Researcher: A tyrosine sits on a loop just past a strand of our target, a bacterial DUF6036 domain-containing protein. What does a 63-residue minibinder need at that site?

The target is: MSNDYREFLKLLSCHKVKYVIVGAHAVVAYSRPRATGDLDVLIEISKENAGKIVTVLKEFGFGSLDLKTDDFCKPGFVIQLGYEPNRIDILTSITGVKWAEIWKNKTRGIFGSSNIPVYFIGEKQLIKNKIATGRDQDLIDVKRLKSVKKKNKPL

The starting binder is: NRPYYVLIANITDAEIRRLGLIADFLYKRKGKTATLYFARQSDADKGSHFARGKPWVYIRPLQ

Predicted structure:
């Protein structure tokens, strides 16, 4: 569990970035804990939110780069932050579900032992995303997410 | 349908010249920051090795 993830998420909240956690860390939020890798964060596309992201990245150690708001305003991209050994991906879209639905149905949660409040993609929207992506691991994740629901009635 | 890959990094003109021997790209520079534009992911991956040990940003299409 990386201190860099905690620092990044605190900065997102501090600067009021509109974001949700997606990917493996979101699956863990709705199912049993497991080893997690890279942090995946979906952002709203807007000039205002892109400006906040640039400010966050300057404070997070990327201030030596000439980053622009235009780098964060195009749908359909993954923006990978490289600073070994940690990997954070900022996404401007995910497959199968649009931002408006994601934002309306976001879930508040806690990240790590530091009690950092964060937003996760809603469970139904995570399932829509995984089904639309449709790789073997994604479909396994769908089954795990659905198995948390109540079982059949007893005798 | 022209996907591109973008690397934003503080790499030197000498490193850009060496990368140019093994990869195809266009670039622009502002101060210490170079923005490299690749048509192929394999070329962009070569570029990220030149940025090792310092902050970089890599923008790619969602697959």
């Amino acid at each position: 569990m990386s201190n860099d993830y905690r620092e990044f998420l605190k900065l997102l909240s501090c600067h009021k970035v509109k974001y949700v956690i997606v990917g493996a860390h979101a699956v863990v939020a709705y199912s049993r804990p497991r080893a997690t890798g890279d942090l995946d964060v979906l952002i709203e596309i807007s000039k205002e939110n892109a400006g906040k992201i640039v400010t966050v990245l300057k404070e997070f150690g990327f201030g030596s780069l000439d980053l622009k708001t235009d780098d964060f305003c195009k749908p359909g991209f993954v923006i990978q932050l490289g600073y070994e050994p940690n990997r954070i991906d900022i996404l401007t879209s995910i497959t199968g579900v649009k931002w408006a639905e994601i934002w309306k149905n976001k879930t508040r949660g806690i990240f790590g032992s530091s009690n950092i409040p964060v937003y996760f993609i809603g469970e139904k929207q995570l399932i829509k995303n995984k089904i639309a992506t449709g790789r073997d691991q994604d479909l396994i994740d769908v089954k795990r997410l659905k198995s948390v629901k109540k079982k059949n009635k007893p005798l | 349908n022209r996907p591109y890959y973008v690397l934003i990094a503080n790499i030197t003109d000498a490193e850009i010249r060496r990368l140019g021997l093994i990869a195809d790209f266009l670039y622009k520079r502002k101060g210490k920051t170079a923005t490299l534009y690749f048509a192929r992911q394999s070329d962009a991956d070569k570029g990220s090795h030149f940025a090792r040990g310092k902050p970089w940003v890599y923008i790619r299409p969602l697959q």

Modeller: All the structures and binding verdicts here come from computation, not from experiment. The binder's fourth strand and the residue after it pair backbone to backbone with target Gly76 through Gly82, beside that tyrosine, Tyr83. The binder also meets the target loop from Phe62 to Leu67.

Researcher: What does Pro55Arg do? That binder loop proline rests against target Phe62 and Tyr83.

Modeller: It is predicted to be helpful, and becomes the running best. Arginine keeps both neighbours and reaches target Gly61. Binder Leu7 also settles onto target Leu65, Asp66 and Leu67, while binder Ile8 and Asn10 lose contacts, so the benefit may reflect this wider shift as well as the longer side chain.

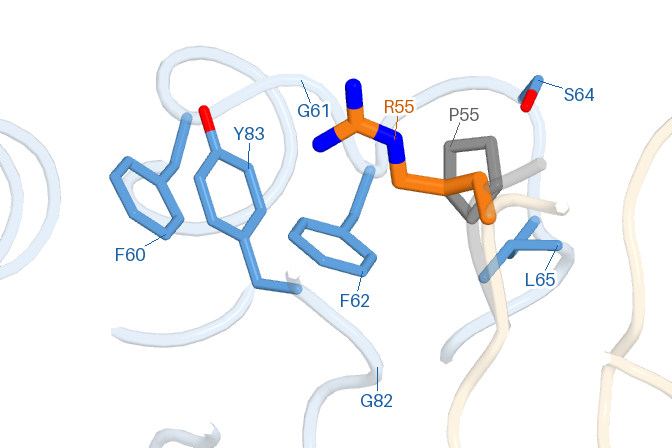
Pro55Arg near target Gly61, Phe62 and Tyr83, with the old side chain gray, the new one orange and target residues blue. In every panel, a dashed line is a polar contact in that particular model; a bond that most other predictions lack is treated as absent in the text.

Researcher: And Ile8Met, on the first strand, where isoleucine now only grazes target Leu65?

Modeller: That is predicted to be very harmful. Methionine reaches target Asp66 and Leu67, but binder Leu7 loses its hold on the same loop. The longer residue may displace a better-placed neighbour.

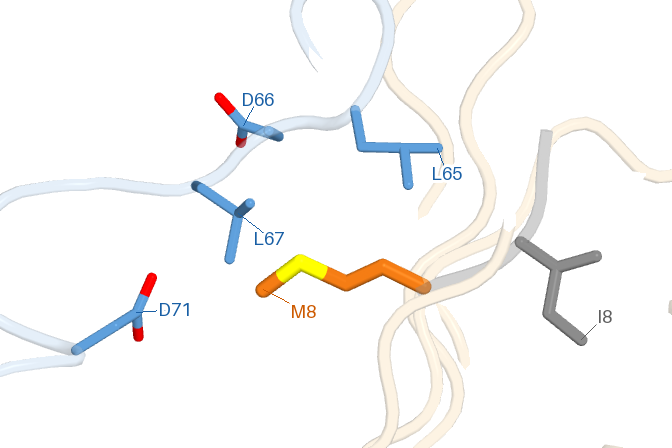
Ile8Met beside target Leu65, Asp66 and Leu67.

Researcher: Binder Trp56 lies against target Gln80, Gly82 and Arg87, pairing with the Gly82 backbone. How does Trp56Gln fare?

Modeller: It is predicted to be harmful. Glutamine keeps the pairing and touches target Tyr83, but gives up Gln80 and Arg87, and binder Leu7 comes off its loop. Losing the broad ring probably costs packing in this setting.

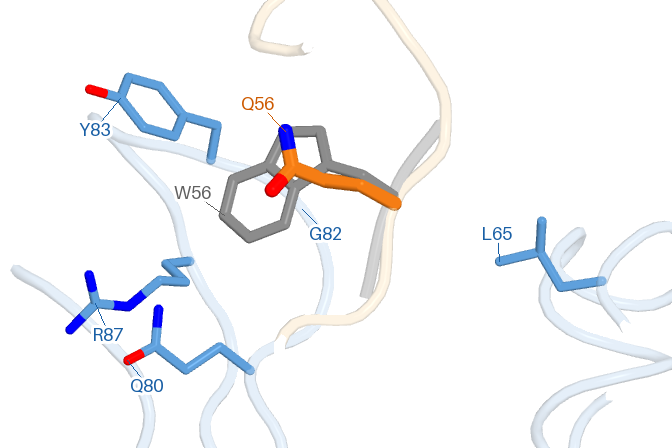
Trp56Gln with target Gln80, Gly82, Tyr83 and Arg87.

Researcher: What about Arg55Tyr, replacing the arginine that spans target Gly61, Phe62 and Tyr83?

Modeller: The mutation is predicted to be strongly harmful. Tyrosine retains target Gly61 and Phe62 but misses Tyr83, and binder Trp56 leaves target Gln80. A bulky ring may fit this loop poorly, though the contacts hardly explain so large a drop.

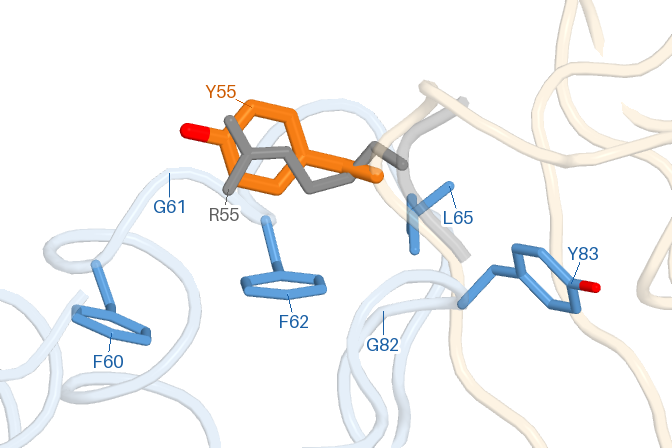
Arg55Tyr near target Gly61, Phe62 and Tyr83.

Researcher: Next door, binder Lys54 just brushes target Gly82. What happens with Lys54Arg?

Modeller: It is predicted to be harmless, with no real gain, so lysine stays. Arginine is equally peripheral, which probably explains why exchanging positive side chains matters little.

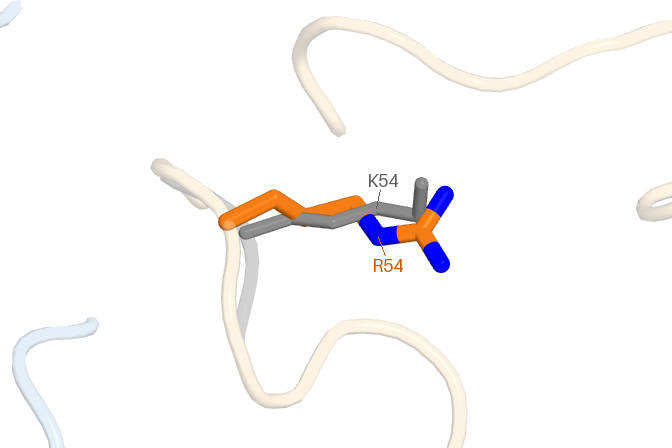
Lys54Arg, with no target residue close enough to be drawn.

Researcher: Consider Leu7Glu + Ile59Val. The leucine covers target Leu65, Asp66 and Leu67, and the fourth-strand isoleucine meets target Asp71, Phe77 and Ile79.

Modeller: Together they are predicted to be harmful. Glutamate forms a hydrogen bond to the target's Asp66 backbone but loses Leu67, while valine reaches only target Ile79. Both give up hydrophobic contact, a likely cause, though their shares cannot be separated.

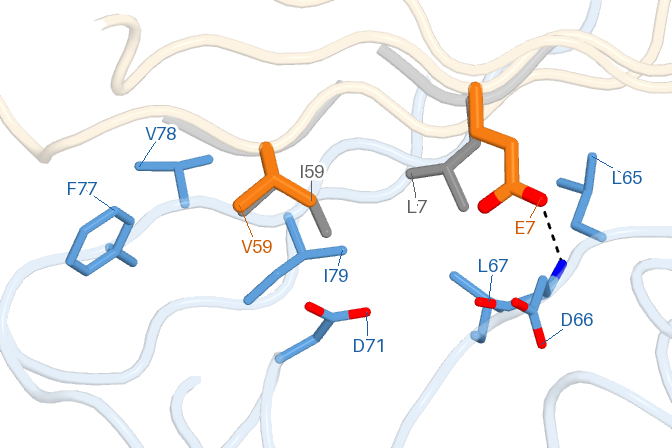
Leu7Glu + Ile59Val with target Leu65, Asp66, Leu67, Asp71, Phe77 and Ile79.

Researcher: And Leu7Trp + Lys30Arg? That changes the same leucine and a second-strand lysine that forms a salt bridge with target Asp66.

Modeller: This mutant is predicted to be very harmful. Tryptophan keeps target Leu65 and Leu67 but not Asp66, and arginine finds no lasting partner. Releasing that aspartate from both sides may be the problem, but either mutation could dominate.

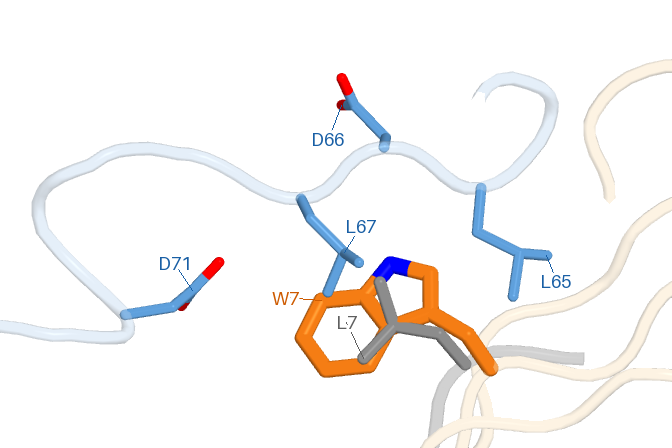
Leu7Trp beside target Leu65, Asp66 and Leu67.

Researcher: Binder Pro61 ends the fourth strand against target Phe77. What of Pro61Ile?

Modeller: It is predicted to be severely harmful. Isoleucine still touches that ring, but binder Leu7 loses target Leu67, and binder Arg60 loses its hydrogen bond to target Gln80. Proline's constrained backbone may help set the binder's position.

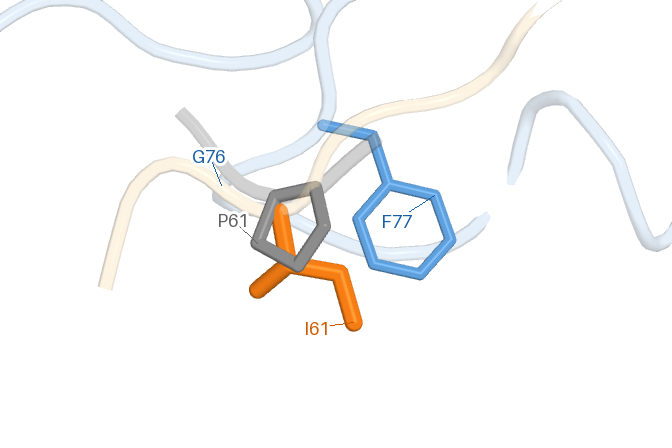
Pro61Ile next to target Gly76 and Phe77.

Researcher: Then Arg60Glu + Pro61Leu? Beside that proline, the arginine pairs with and leans on target Val78, besides bonding to Gln80.

Modeller: The pair is predicted to be very harmful. Leucine still meets target Phe77, but glutamate retains only the backbone pairing, and binder Leu7 loses its loop contacts. Removing proline could be enough to explain this, so the charge reversal's own cost is unknown.

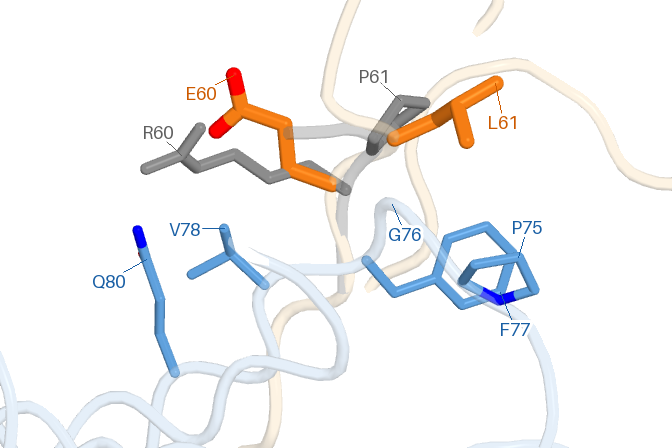
Arg60Glu + Pro61Leu with target Phe77, Val78 and Gln80.

Researcher: How about Val57Met + Leu62Met? The valine sits among target Phe62, Leu65, Leu67 and Leu81, and the leucine pairs with target Gly76 and touches Val78.

Modeller: That combination is predicted to be strongly harmful. Binder Met57 trades target Phe62 and Leu65 for Asp71, Phe72 and Ile79, while binder Met62 trades target Val78 for Ser93 and Ile94. Binder Leu7 again disengages. Methionine may be too long for the valine's pocket, although neither mutation appears alone.

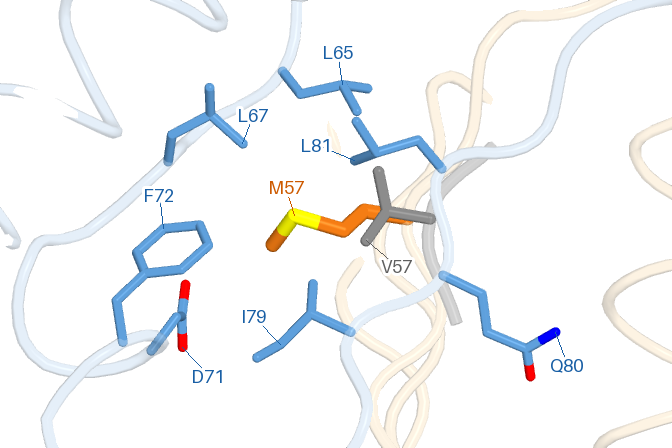
Val57Met among target Leu65, Leu67, Asp71, Phe72, Ile79 and Leu81.

Researcher: What comes of Tyr5Lys + Thr33Ser? The first-strand tyrosine hydrogen-bonds to target Asp71, and the third-strand threonine rests on target Ser64 and Leu65.

Modeller: They are predicted to be helpful, and both join Arg55 in the running best. Lysine forms a salt bridge with target Asp71, and serine bonds to the target's Ser64 backbone. Charge pairing and a smaller hydroxyl side chain beside the loop could each contribute.

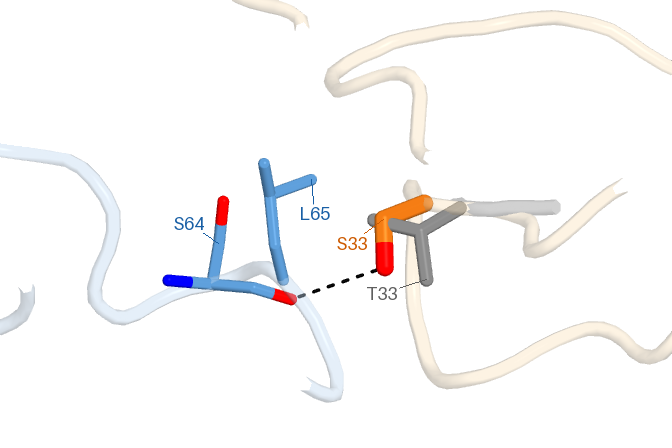
Thr33Ser beside target Ser64 and Leu65.

Researcher: And Trp56Gln + Leu62Lys? In this running best, the tryptophan contacts only target Gly82, and the leucine meets target Gly76, Phe77 and Val78.

Modeller: This mutant is predicted to be helpful, and both mutations carry forward. Backbone pairing persists, glutamine adds target Tyr83, and lysine keeps target Val78 while bonding to the Ser93 backbone. Binder His49 and Arg52 also engage target Tyr83 as binder Arg55 leaves it. Trp56Gln alone is predicted to be harmful in the earlier setting, so either lysine compensates or the tryptophan, now touching less, has become easier to replace.

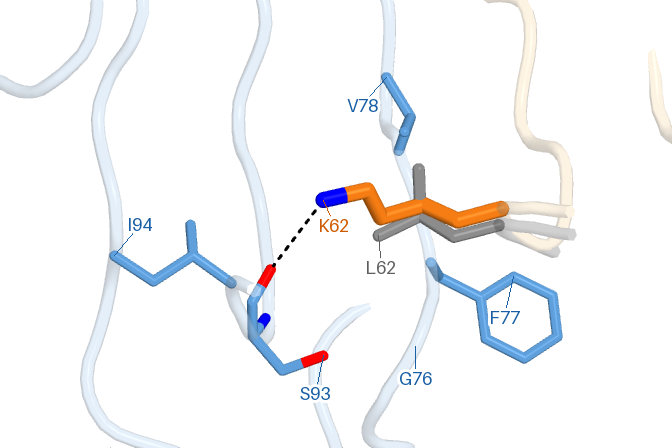
Leu62Lys with target Gly76, Phe77, Val78, Ser93 and Ile94.

Researcher: What about Ser48His + Lys54Tyr? The serine, on the second helix, skims target Tyr83, and the lysine has no stable partner.

Modeller: They are predicted to be harmless, leaving the running best unchanged. Histidine settles against target Tyr83 while binder Gln56 loses that contact, perhaps an even exchange. The new tyrosine finds no consistent contact.

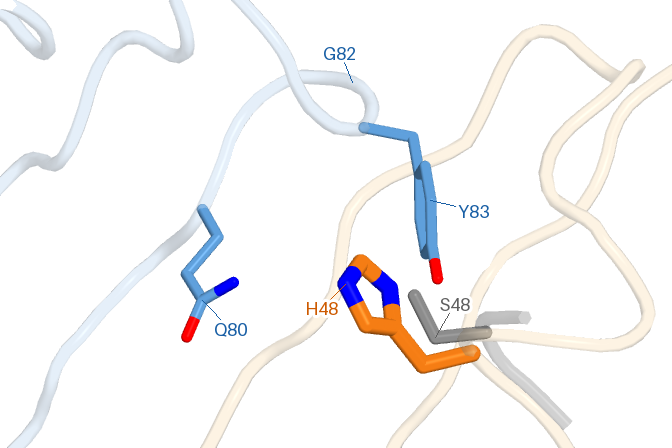
Ser48His near target Gln80, Gly82 and Tyr83.

Researcher: Binder Ala9, on the first strand, only just reaches target Ser64 and Leu65. How does Ala9Val do?

Modeller: It is predicted to be neutral, and is not kept. Valine makes firmer contact with target Leu65, but the salt bridge from binder Lys30 to target Asp66 disappears. Those effects may cancel.

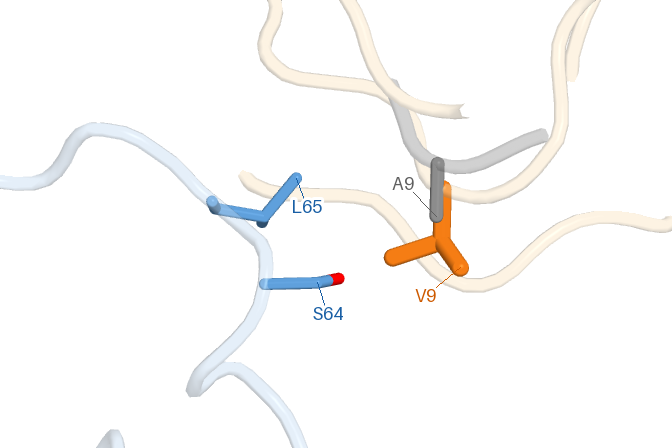
Ala9Val beside target Ser64 and Leu65.

Researcher: And Arg55Pro + Val57Ile? The arginine now bonds to the target's Gly61 backbone and lies on Phe62, while the valine occupies its hydrophobic pocket.

Modeller: The pair is predicted to be harmless, and the running best stands. Proline touches only target Phe62, and isoleucine keeps all of valine's neighbours. Either isoleucine offsets the loss of arginine, or arginine matters less now that other binder residues hold target Tyr83.

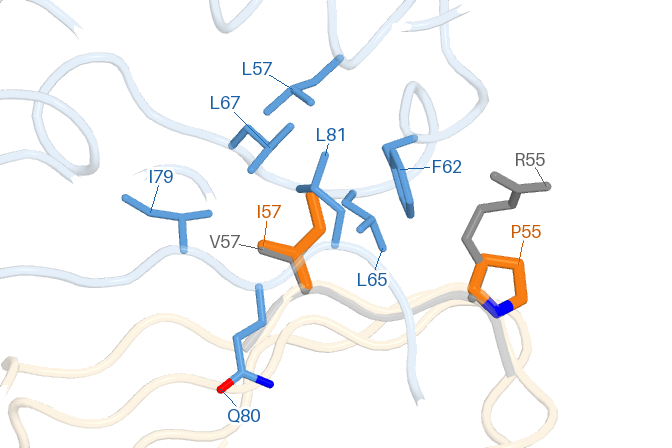
Arg55Pro + Val57Ile with target Phe62, Leu65, Leu67 and Leu81.

Researcher: What of Arg55Lys + Lys62Gly? That changes the same arginine and the lysine contacting target Gly76, Val78 and Ser93.

Modeller: It is predicted to be neutral, so neither mutation is kept. Binder Lys55 reproduces arginine's contacts, while glycine retains only the backbone bond to target Gly76. This suggests the side chain at binder position 62 is dispensable here, and cautions against crediting Lys62 alone for the earlier gain.

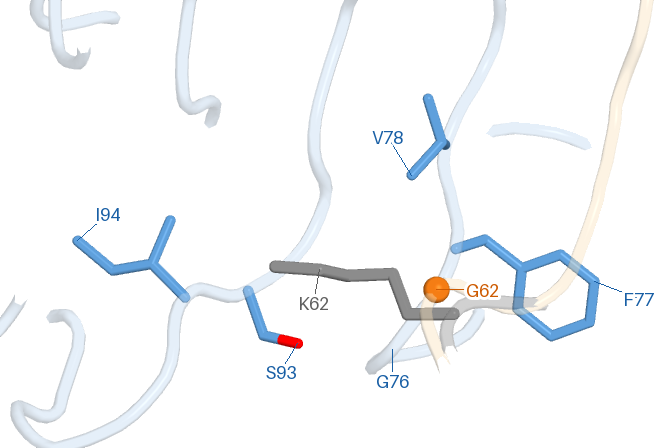
Lys62Gly near target Gly76, Val78 and Ser93.

Researcher: Which design is best overall?

Modeller: The one carrying Tyr5Lys + Thr33Ser + Pro55Arg + Trp56Gln + Leu62Lys. It is predicted to be far better than the start, with a confidently modelled interface.

Its sequence is: NRPYKVLIANITDAEIRRLGLIADFLYKRKGKSATLYFARQSDADKGSHFARGKRQVYIRPKQ

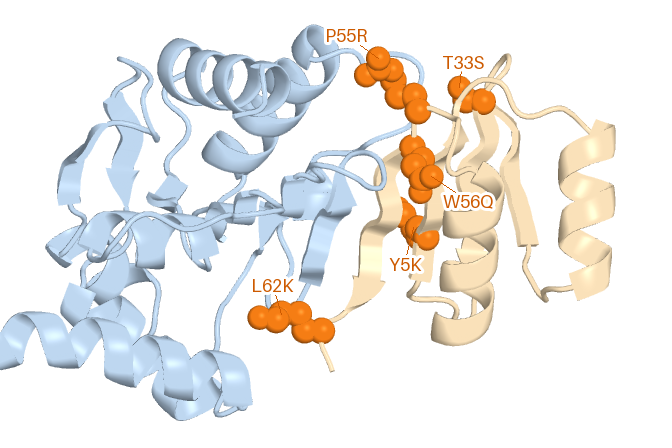
The whole final complex, with the target pale blue, the binder pale orange and side chains that differ from the start as orange spheres.

Researcher: So what does this target want from a binder?

Modeller: The predictions favor a strand whose positions 56, 58, 60 and 62 pair with the backbones of target Gly82, Gln80, Val78 and Gly76. Between them, they favor valine or isoleucine at 57 for the pocket by target Phe62 and Leu81, isoleucine at 59 over target Phe77 and Ile79, and proline at 61. Binder Arg60 adds a hydrogen bond to target Gln80.

Around that strand, the favored binder has Leu7 on the target's Leu65 to Leu67 loop, lysines at 5 and 30 facing target Asp71 and Asp66, and serine at 33 beside target Ser64. Binder His49, Arg52 and Gln56 gather around target Tyr83, though glutamine's value depends on its setting. Arginine or lysine suits binder position 55, while 54 and 62 appear more permissive.

The predictions argue against methionine at binder position 8, tyrosine at 55 and replacing Pro61. With less certainty, because the mutations come in pairs, they also disfavor methionine at 57, valine at 59, arginine at 30, and glutamate or tryptophan at 7. Most mutants predicted to be harmful loosen binder Leu7, so a new contact elsewhere should leave that packing intact.